Side-chain edits in a nanobody against a Xanthomonas two-component regulatory protein

The site on this Xanthomonas two-component system regulatory protein posed a problem of mixed chemistry. Aliphatic and aromatic side chains, spread over helices, loops and a strand, lay beside charged residues and exposed backbone groups. A binder had to cover the oily surface without burying polar groups that lacked partners. All structures and binding changes described here were computed, and none was measured in the laboratory.

Target sequence: MRAVLLGATGRDLDLTQVEFRLLRTLCAAPGRVYSREQLMDHVYVDHRIVTDRTVDSHIKNLRRKLAEVGGEEWVRSVYGVGYRFEYLATEA

Starting nanobody (VHH) sequence: EVQLVESGGGLVQAGGSLRLSCVASGINIGNHLLAWYRQPPGNERDWVATIVRGLSLEADSVKGRFTVSRDNAKNTLYLQMNSLEPEDTATYYCWDYPNDIWGQGTLVTVSS

Predicted complex (target, then binder):
Amino acid sequence: MRAVLLGATGRDLDLTQVEFRLLRTLCAAPGRVYSREQLMDHVYVDHRIVTDRTVDSHIKNLRRKLAEVGGEEWVRSVYGVGYRFEYLATEA
Amino acid sequence: EVQLVESGGGLVQAGGSLRLSCVASGINIGNHLLAWYRQPPGNERDWVATIVRGLSLEADSVKGRFTVSRDNAKNTLYLQMNSLEPEDTATYYCWDYPNDIWGQGTLVTVSS
């Protein structure tokens, strides 16, 4: 599954399945803070994923790929709690 | 004042297509995070799709069938719905994240 870059083309960001599910989970409820455990529950709900990577490692890679659309700061760390999706309106 | 108005809903047979529109006034939606949600009869409001800048995401239940897009010149968010199924029957709402504003909704009914 892939996030699609809209506008000039329908370009893929080439996210891994885990990265895509993390992004989808966070984007579906912007502003909501998810613990690492809650994120894992949402990501692995329908299959057994064998991964030796932490949520933090997956988020790091997701942020790096989101930089292609200027979104590296959209996934925010909430110290001691987890992560949330945040997108501040910018002036046109 | 800020207002979102959805349109394009209606009765359609299974396998059919509809395009929903969400016209914004009082704001420029340019680079806003915008989303579509739907509320099936007697159920909770479910996320359908999100567009943020040039990135779009769709729920698994509609992937490959629905496409979210926007036309900044018309200040309008769209949802193209193809291969409609009776389970897609719901009131569809658009949402503007920065202002936390919802439209009034447009009803889509898919008959078999």
């Amino acid at each position: 599954m892939r996030a699609v870059l809209l506008g000039a083309t329908g370009r893929d960001l080439d996210l891994t399945q885990v990265e895509f599910r993390l992004l989808r989970t966070l984007c579906a409820a912007p502003g909501r803070v998810y613990s690492r455990e809650q994120l894992m529950d949402h990501v692995y709900v329908d299959h057994r994923i064998v991964t030796d990577r932490t949520v933090d490692s997956h988020i790091k890679n997701l942020r790096r790929k989101l930089a292609e659309v200027g979104g590296e700061e959209w996934v925010r760390s909430v110290y001691g709690v987890g992560y949330r999706f945040e997108y501040l309106a910018t002036e046109a | 004042e800020v207002q979102l108005v959805e349109s394009g809903g209606g009765l359609v047979q299974a396998g059919g297509s509809l395009r929903l529109s969400c016209v914004a006034s009082g704001i420029n939606i340019g680079n806003h995070l915008l989303a579509w949600y739907r509320q099936p009869p007697g159920n909770e409001r479910d996320w359908v799709a999100t567009i943020v800048r040039g990135l779009s995401l769709e729920a698994d239940s509609v992937k490959g069938r629905f496409t979210v897009s926007r036309d900044n010149a018309k200040n309008t968010l769209y949802l193209q719905m193809n291969s409609l199924e009776p389970e897609d029957t719901a009131t569809y709402y658009c949402w503007d994240y920065p202002n936390d504003i919802w439209g009034q909704g447009t009803l889509v009914t898919v008959s078999s």

Residues were numbered sequentially along each chain, without an antibody scheme. In the starting model, the nanobody's CDR1 and CDR3 loops met the target around P30 and Y87, while CDR2 reached target F20, L23, C27 and W74. Framework residues touched target R24 and A28. Each mutant was built by editing the baseline, meaning the best binder so far, and was compared with it.

Mutant 1. G54K and L57V in CDR2 were combined with P98A in CDR3. Binder G54 had grazed target L5 and L6, L57 had rested on target F20, L23 and C27, and P98 on target A89. Under these edits, predicted affinity moved upward, and all three entered the baseline. K54 formed a backbone-to-backbone hydrogen bond with target L6 and touched V69, V57 met target F20, L23 and R24, and A98 had no lasting contact. Binder T50 gained a hydrogen bond to the target C27 backbone, while binder R53 lost one to target G70. CDR2 may have seated better, although no single edit could be credited.

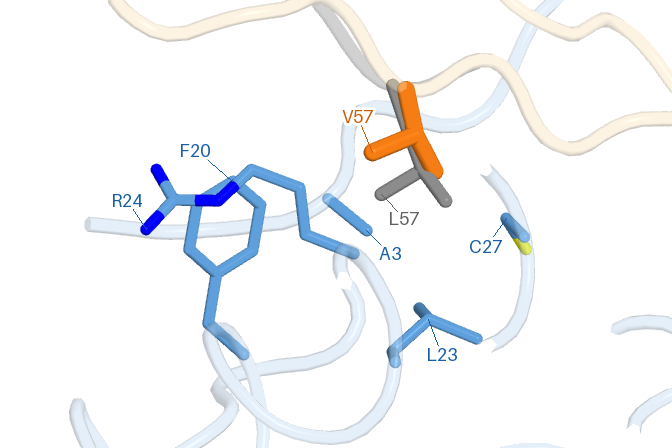
Binder edit L57V near target F20, L23, R24 and C27, with the old side chain gray, the new one orange and target residues blue. Here and below, any dashes link polar atoms that lie close in one sampled model; some don't hold up in repeat predictions, and the text doesn't count them.

Mutant 2. V57L restored the original leucine where valine had touched target F20, L23 and R24, and W95E replaced a CDR3 tryptophan lying against target P30. Against the baseline, this mutant lost heavily on predicted affinity. The complex could not be modelled reliably. Since the starting design had accommodated L57, the likelier cause was exchanging an aromatic ring for a carboxylate beside the nonpolar proline.

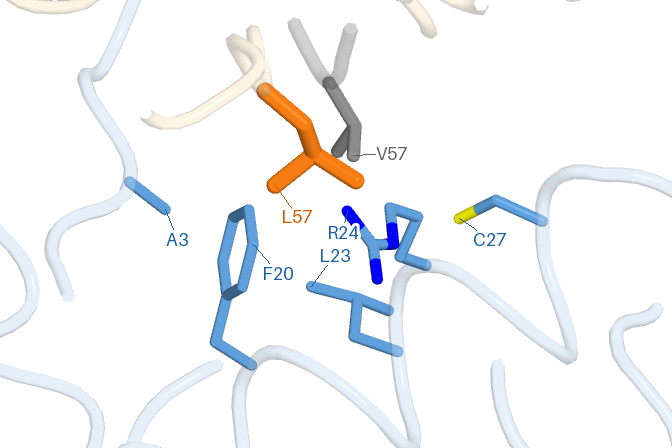
Binder edit V57L with target F20, L23, R24 and C27.

Mutant 3. N31K in CDR1 was paired with V57I. Binder N31 had a backbone hydrogen bond to target Y87, and V57 lay on the helical patch of target F20, L23 and R24. The pair seemed to leave predicted affinity intact and was not adopted. K31 kept the bond, as a backbone interaction would allow, and I57 additionally reached target C27 without evident benefit.

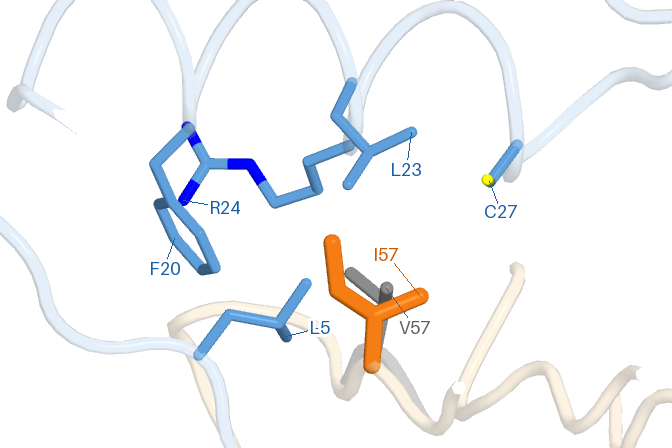
Binder edit V57I beside target F20, L23, R24 and C27.

Mutant 4. V57I, at the same helical patch, was now joined by Y97M in CDR3, where the tyrosine had covered target P30 and Y87. The computed verdict was reduced binding. I57 again added target C27, but M97 touched only target P30, and the binder shifted on the target. Because isoleucine had been tolerated in mutant 3, suspicion fell on losing the ring that spanned both target residues.

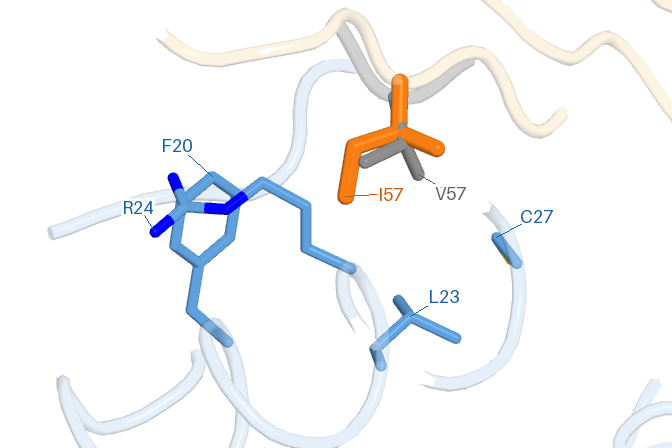
Binder edit V57I against target F20, L23, R24 and C27.

Mutant 5. The edits were S56M in CDR2, W95V and Y97M. Binder S56 had paired its backbone with target V4 and touched L6; W95 and Y97 had shared target P30, with Y97 also on Y87. Introducing them gave a decline in predicted binding. M56 kept its contacts and binder E58 gained a backbone bond to target R2, but V95 lost steady contact, M97 reached only P30, and binder N31 lost its bond to target Y87. Removing both CDR3 rings plausibly outweighed the gain.

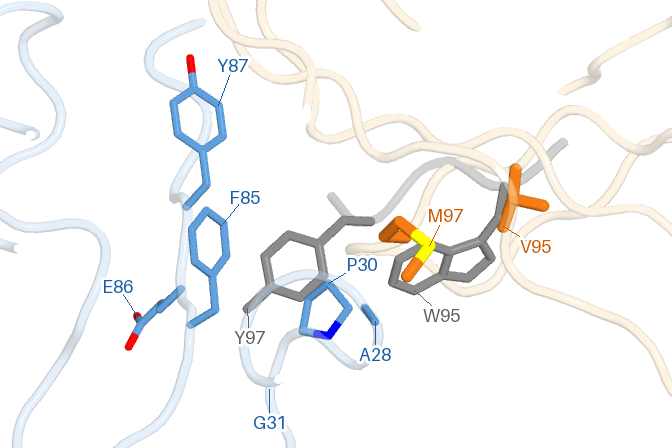
Binder edits Y97M and W95V around target P30, G31 and Y87.

Mutant 6. V57M alone replaced the valine contacting target F20, L23 and R24. Under this edit, modelled affinity moved downward. M57 touched target L23 and C27 instead. Binder R53 regained its bond to target G70, but binder T50 lost its bond to C27, and binder L33 and L55 lost target P30 and L23, respectively. The long, unbranched chain apparently fitted this patch poorly enough to disturb its neighbors.

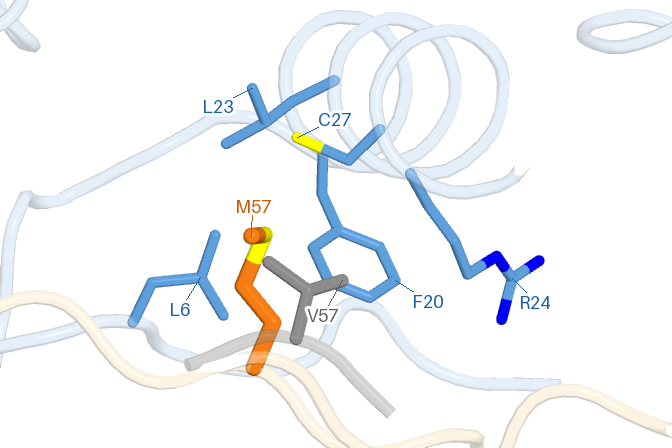
Binder edit V57M among target F20, L23, R24 and C27.

Mutant 7. V52D changed a CDR2 valine that sat against target W74 and Y87. Compared with the baseline, the mutant lost by a wide margin on predicted affinity. No trustworthy bound arrangement emerged. Aspartate is close to valine in size, so the probable cost was stripping water from a charge placed against two aromatic rings.

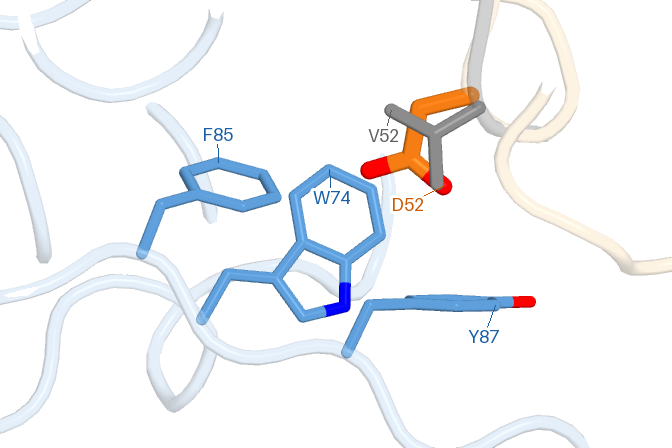
Binder edit V52D, laid onto the earlier design's pose, with target W74, F85 and Y87.

Mutant 8. I29V removed one methyl group from a CDR1 residue that had no persistent target contact. The edit seemed to enhance predicted affinity greatly and was carried into the baseline. V29 had no such contact either, so the contacts did not explain the gain. An indirect effect on loop shape was possible.

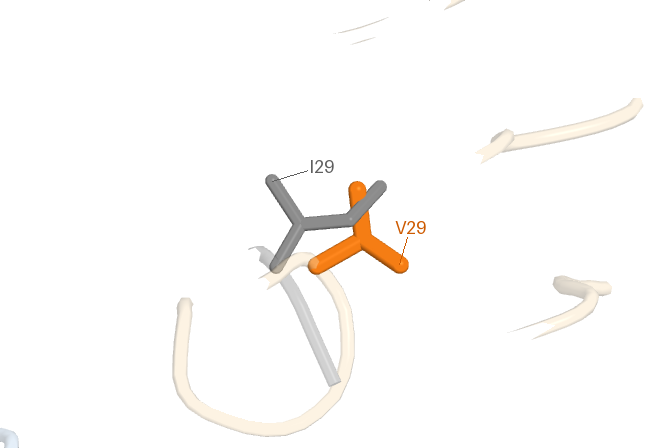
Binder edit I29V, with no target residue near enough to be drawn.

Mutant 9. L33A shortened the CDR1 leucine that bridged target P30, F85 and Y87. The computed verdict was sharply reduced binding. A33 reached only Y87, and a new contact between binder H32 and target A89 did not compensate. Alanine presumably left a gap in this nonpolar cluster.

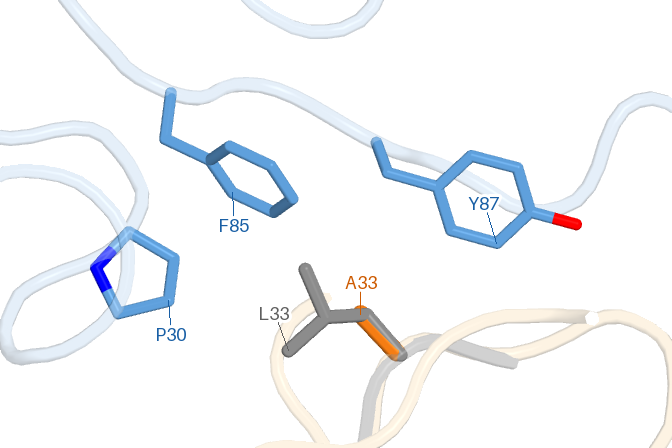
Binder edit L33A facing target P30, F85 and Y87.

Mutant 10. I51Q and S56T both lay in CDR2. In the current baseline, I51 had no steady partner and S56 only brushed target L6. Introducing the pair gave no appreciable shift in predicted binding, and the baseline stood. Q51 remained disengaged and T56 merely brushed target V4, suggesting that little depended on either side chain in this design.

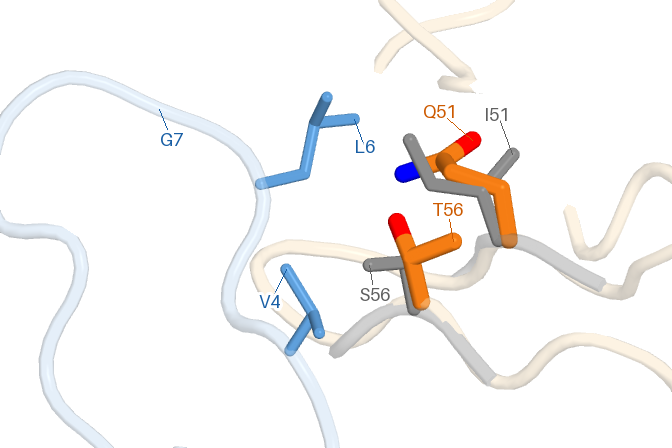
Binder edits S56T and I51Q near target V4, L6 and G7.

Mutant 11. T50E, L55N and V57F were made together in CDR2. Binder T50 had touched target C27 and hydrogen-bonded to its backbone, L55 had contacted target L23, L66 and W74, and V57 target F20, L23 and R24. Under these edits, predicted affinity moved steeply downward. No dependable pose was found. A charge replacing the hydroxyl, an amide among nonpolar residues and a bulky ring at the helix could each have contributed.

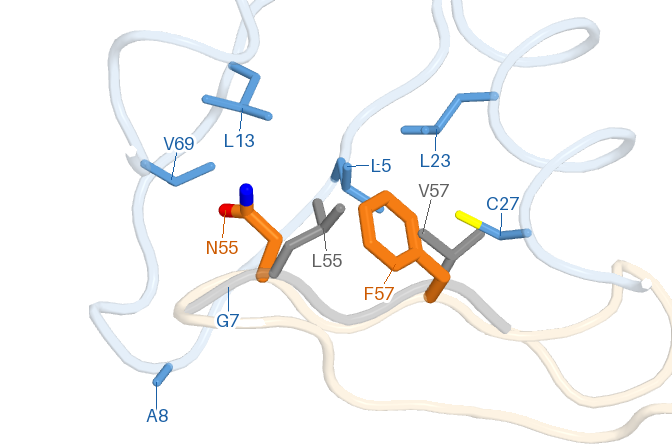
Binder edits L55N and V57F, laid onto the earlier design's pose, with nearby target residues including L23, C27 and V69.

Mutant 12. N31M was combined with R53M in CDR2. Binder N31 by now only skimmed target Y87, A89 and T90, whereas R53 lay on target W74 and Y87 and hydrogen-bonded to the latter. Against the baseline, the mutant lost on predicted affinity. M31 made a backbone bond to Y87, and M53 kept both ring contacts but no hydrogen bond. Cations interact well with aromatic rings, so losing the charge may have mattered, though neither edit was isolated.

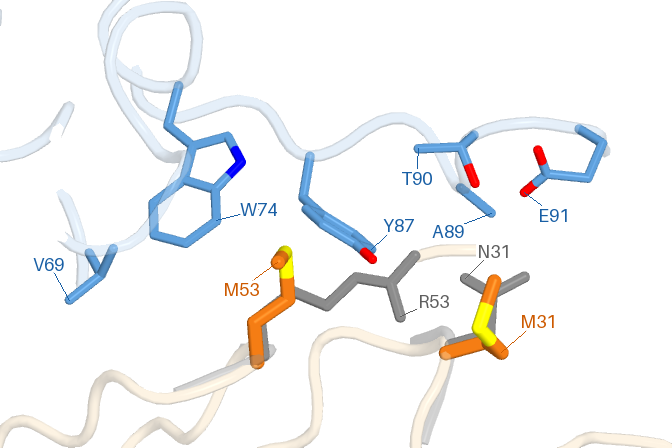
Binder edits R53M and N31M with target W74, Y87, A89 and T90.

Mutant 13. L33Y replaced the leucine nestled among target P30, F85 and Y87. It seemed to diminish predicted affinity severely. Y33 retained those partners and hydrogen-bonded to the target C27 backbone, but binder T50 lost its own bond there. Binder V52 and Y97 also lost target F85 and G31, respectively. Together with L33A, this suggested a space suited to leucine, which alanine underfilled and tyrosine crowded.

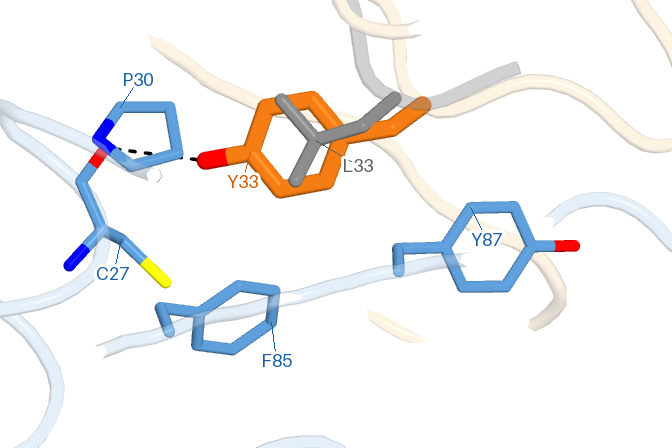
Binder edit L33Y with target C27, P30, F85 and Y87.

Mutant 14. N31G removed the side chain that lightly touched target Y87, A89 and T90, and D100N neutralized a CDR3 residue with no steady target contact. The computed verdict was improved binding, and both edits joined the baseline. G31 hydrogen-bonded through its backbone to target Y87 and T90, while N100 stayed out of contact. Binder H32 gained target A89, and binder Y97 gained a hydrogen bond to target E86. Glycine may have let the backbones approach more closely, but the charge change could also have helped.

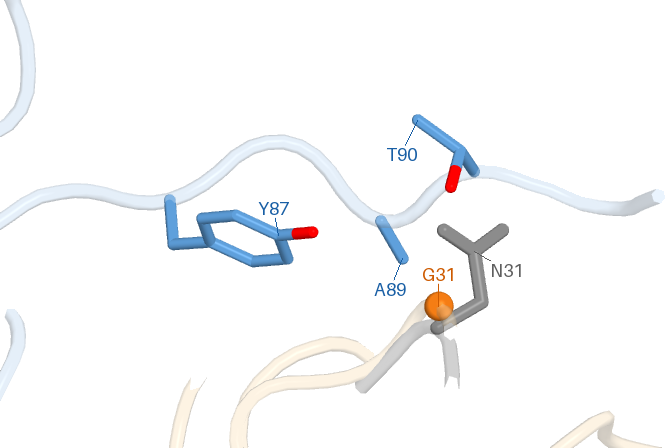
Binder edit N31G alongside target Y87, A89 and T90.

Mutant 15. H32Y and K54Y each installed a tyrosine. Binder H32 had rested on target A89, and K54 had touched target V69 while pairing its backbone with L6. Introducing them brought a decline in predicted binding. Y32 kept A89, but Y54 only grazed target L6, T9 and V69, without the backbone bond, and binder Y97 lost target E86. The added rings perhaps loosened these polar contacts.

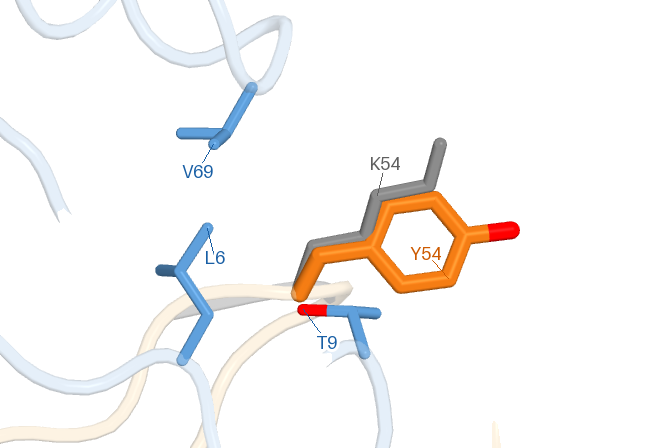
Binder edit K54Y near target L6, T9 and V69.

Mutant 16. The edits were H32F, I51T and S56G. In this baseline, binder H32 touched target A89, I51 and S56 both touched target L6, and S56 paired with the target V4 backbone. Under these edits, computed affinity moved downward. F32 held A89, but T51 disengaged and G56 barely reached L6, losing the V4 bond. A looser hold on the target's N-terminal segment was one possible cause, with the role of F32 unresolved.

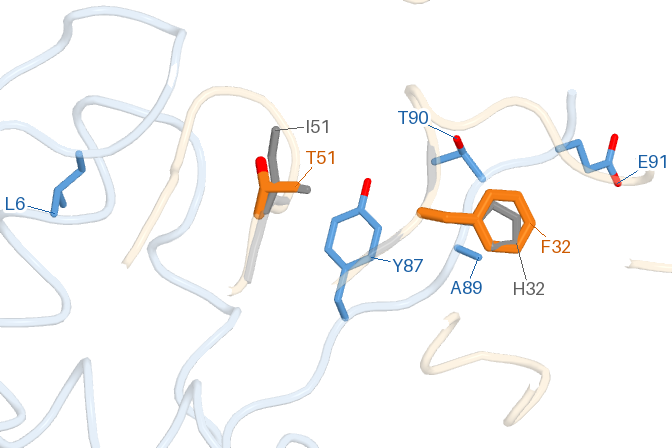
Binder edits H32F and I51T with target L6, Y87, A89 and T90.

Mutant 17. H32R altered the histidine on target A89, and Y97V replaced the tyrosine that covered target P30, G31, E86 and Y87 and hydrogen-bonded to E86. Against the baseline, the mutant lost badly on predicted affinity. Its placement on the target was too uncertain to interpret. Valine offered neither the reach nor the hydroxyl of tyrosine, consistent with the Y97M mutants, although the arginine may have shared responsibility.

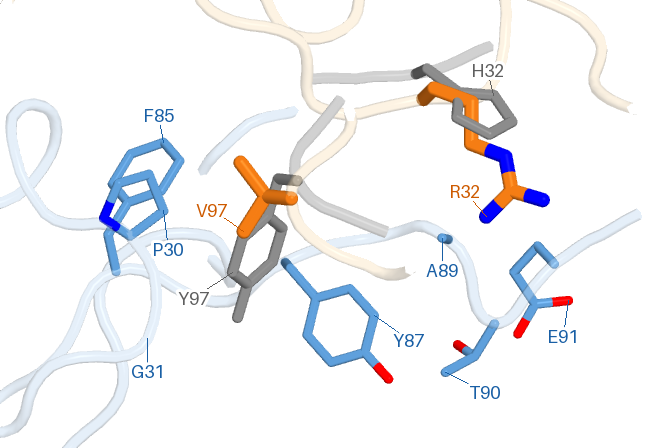
Binder edits Y97V and H32R with target P30, G31, Y87 and A89.

Mutant 18. N28R in CDR1 accompanied R53K and S56T. Binder N28 had hydrogen-bonded to target E91, R53 had lain on target W74 and Y87 with a hydrogen bond to Y87, and S56 had engaged target V4 and L6. The edits seemed to leave predicted affinity intact and were not retained. R28 only skimmed target E91 and A92, K53 kept both rings without the hydrogen bond, and T56 added a bond to the target V4 backbone. Gains and losses may have cancelled, or positive charge may have sufficed at position 53.

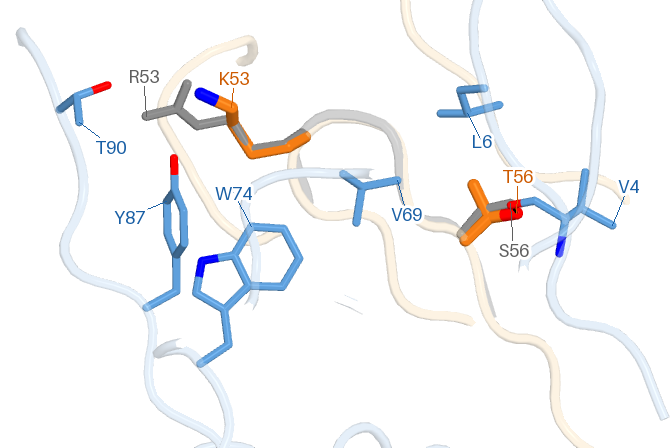
Binder edits R53K and S56T with target V4, L6, W74 and Y87.

The best design was mutant 14, carrying I29V, N31G, G54K, L57V, P98A and D100N. It was predicted to bind far better than the starting nanobody, and its interface was modelled with confidence.

Final sequence: EVQLVESGGGLVQAGGSLRLSCVASGINVGGHLLAWYRQPPGNERDWVATIVRKLSVEADSVKGRFTVSRDNAKNTLYLQMNSLEPEDTATYYCWDYANNIWGQGTLVTVSS

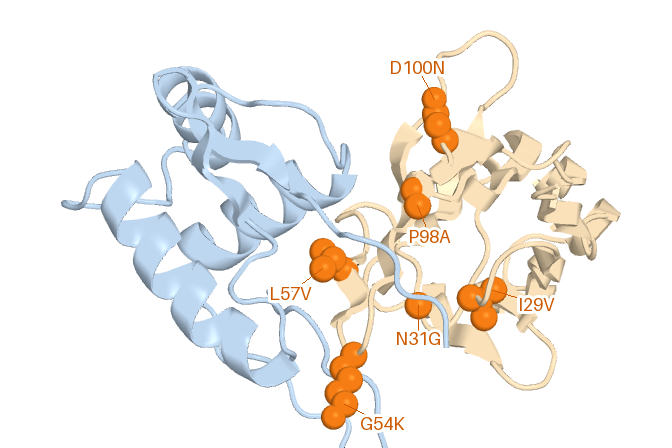
The whole final complex, with the target pale blue, the binder pale orange and side chains that differ from the start as orange spheres.

Overall, the predictions favored closely fitted nonpolar side chains on the target surface formed by P30, W74, F85 and Y87. The clearest preferences were for leucine at binder position 33 and against charge at 52, where valine served. Combined edits also pointed to aromatic W95 and Y97, a cation at 53 and nonpolar L55. The helical patch of target F20, L23 and R24 suited valine or isoleucine at binder position 57.

Around this core, the favored design made backbone hydrogen bonds through binder G31, K54 and S56, and T50 bonded to target C27. Framework Y37 and W47 met target A28, while D60 formed a salt bridge with target R24. Valine at binder position 29 was strongly favored despite making no steady contact. The predictions argued against shrinking L33 or enlarging it to tyrosine, placing methionine at 57, removing the CDR3 rings and putting carboxylates against the target's nonpolar surface.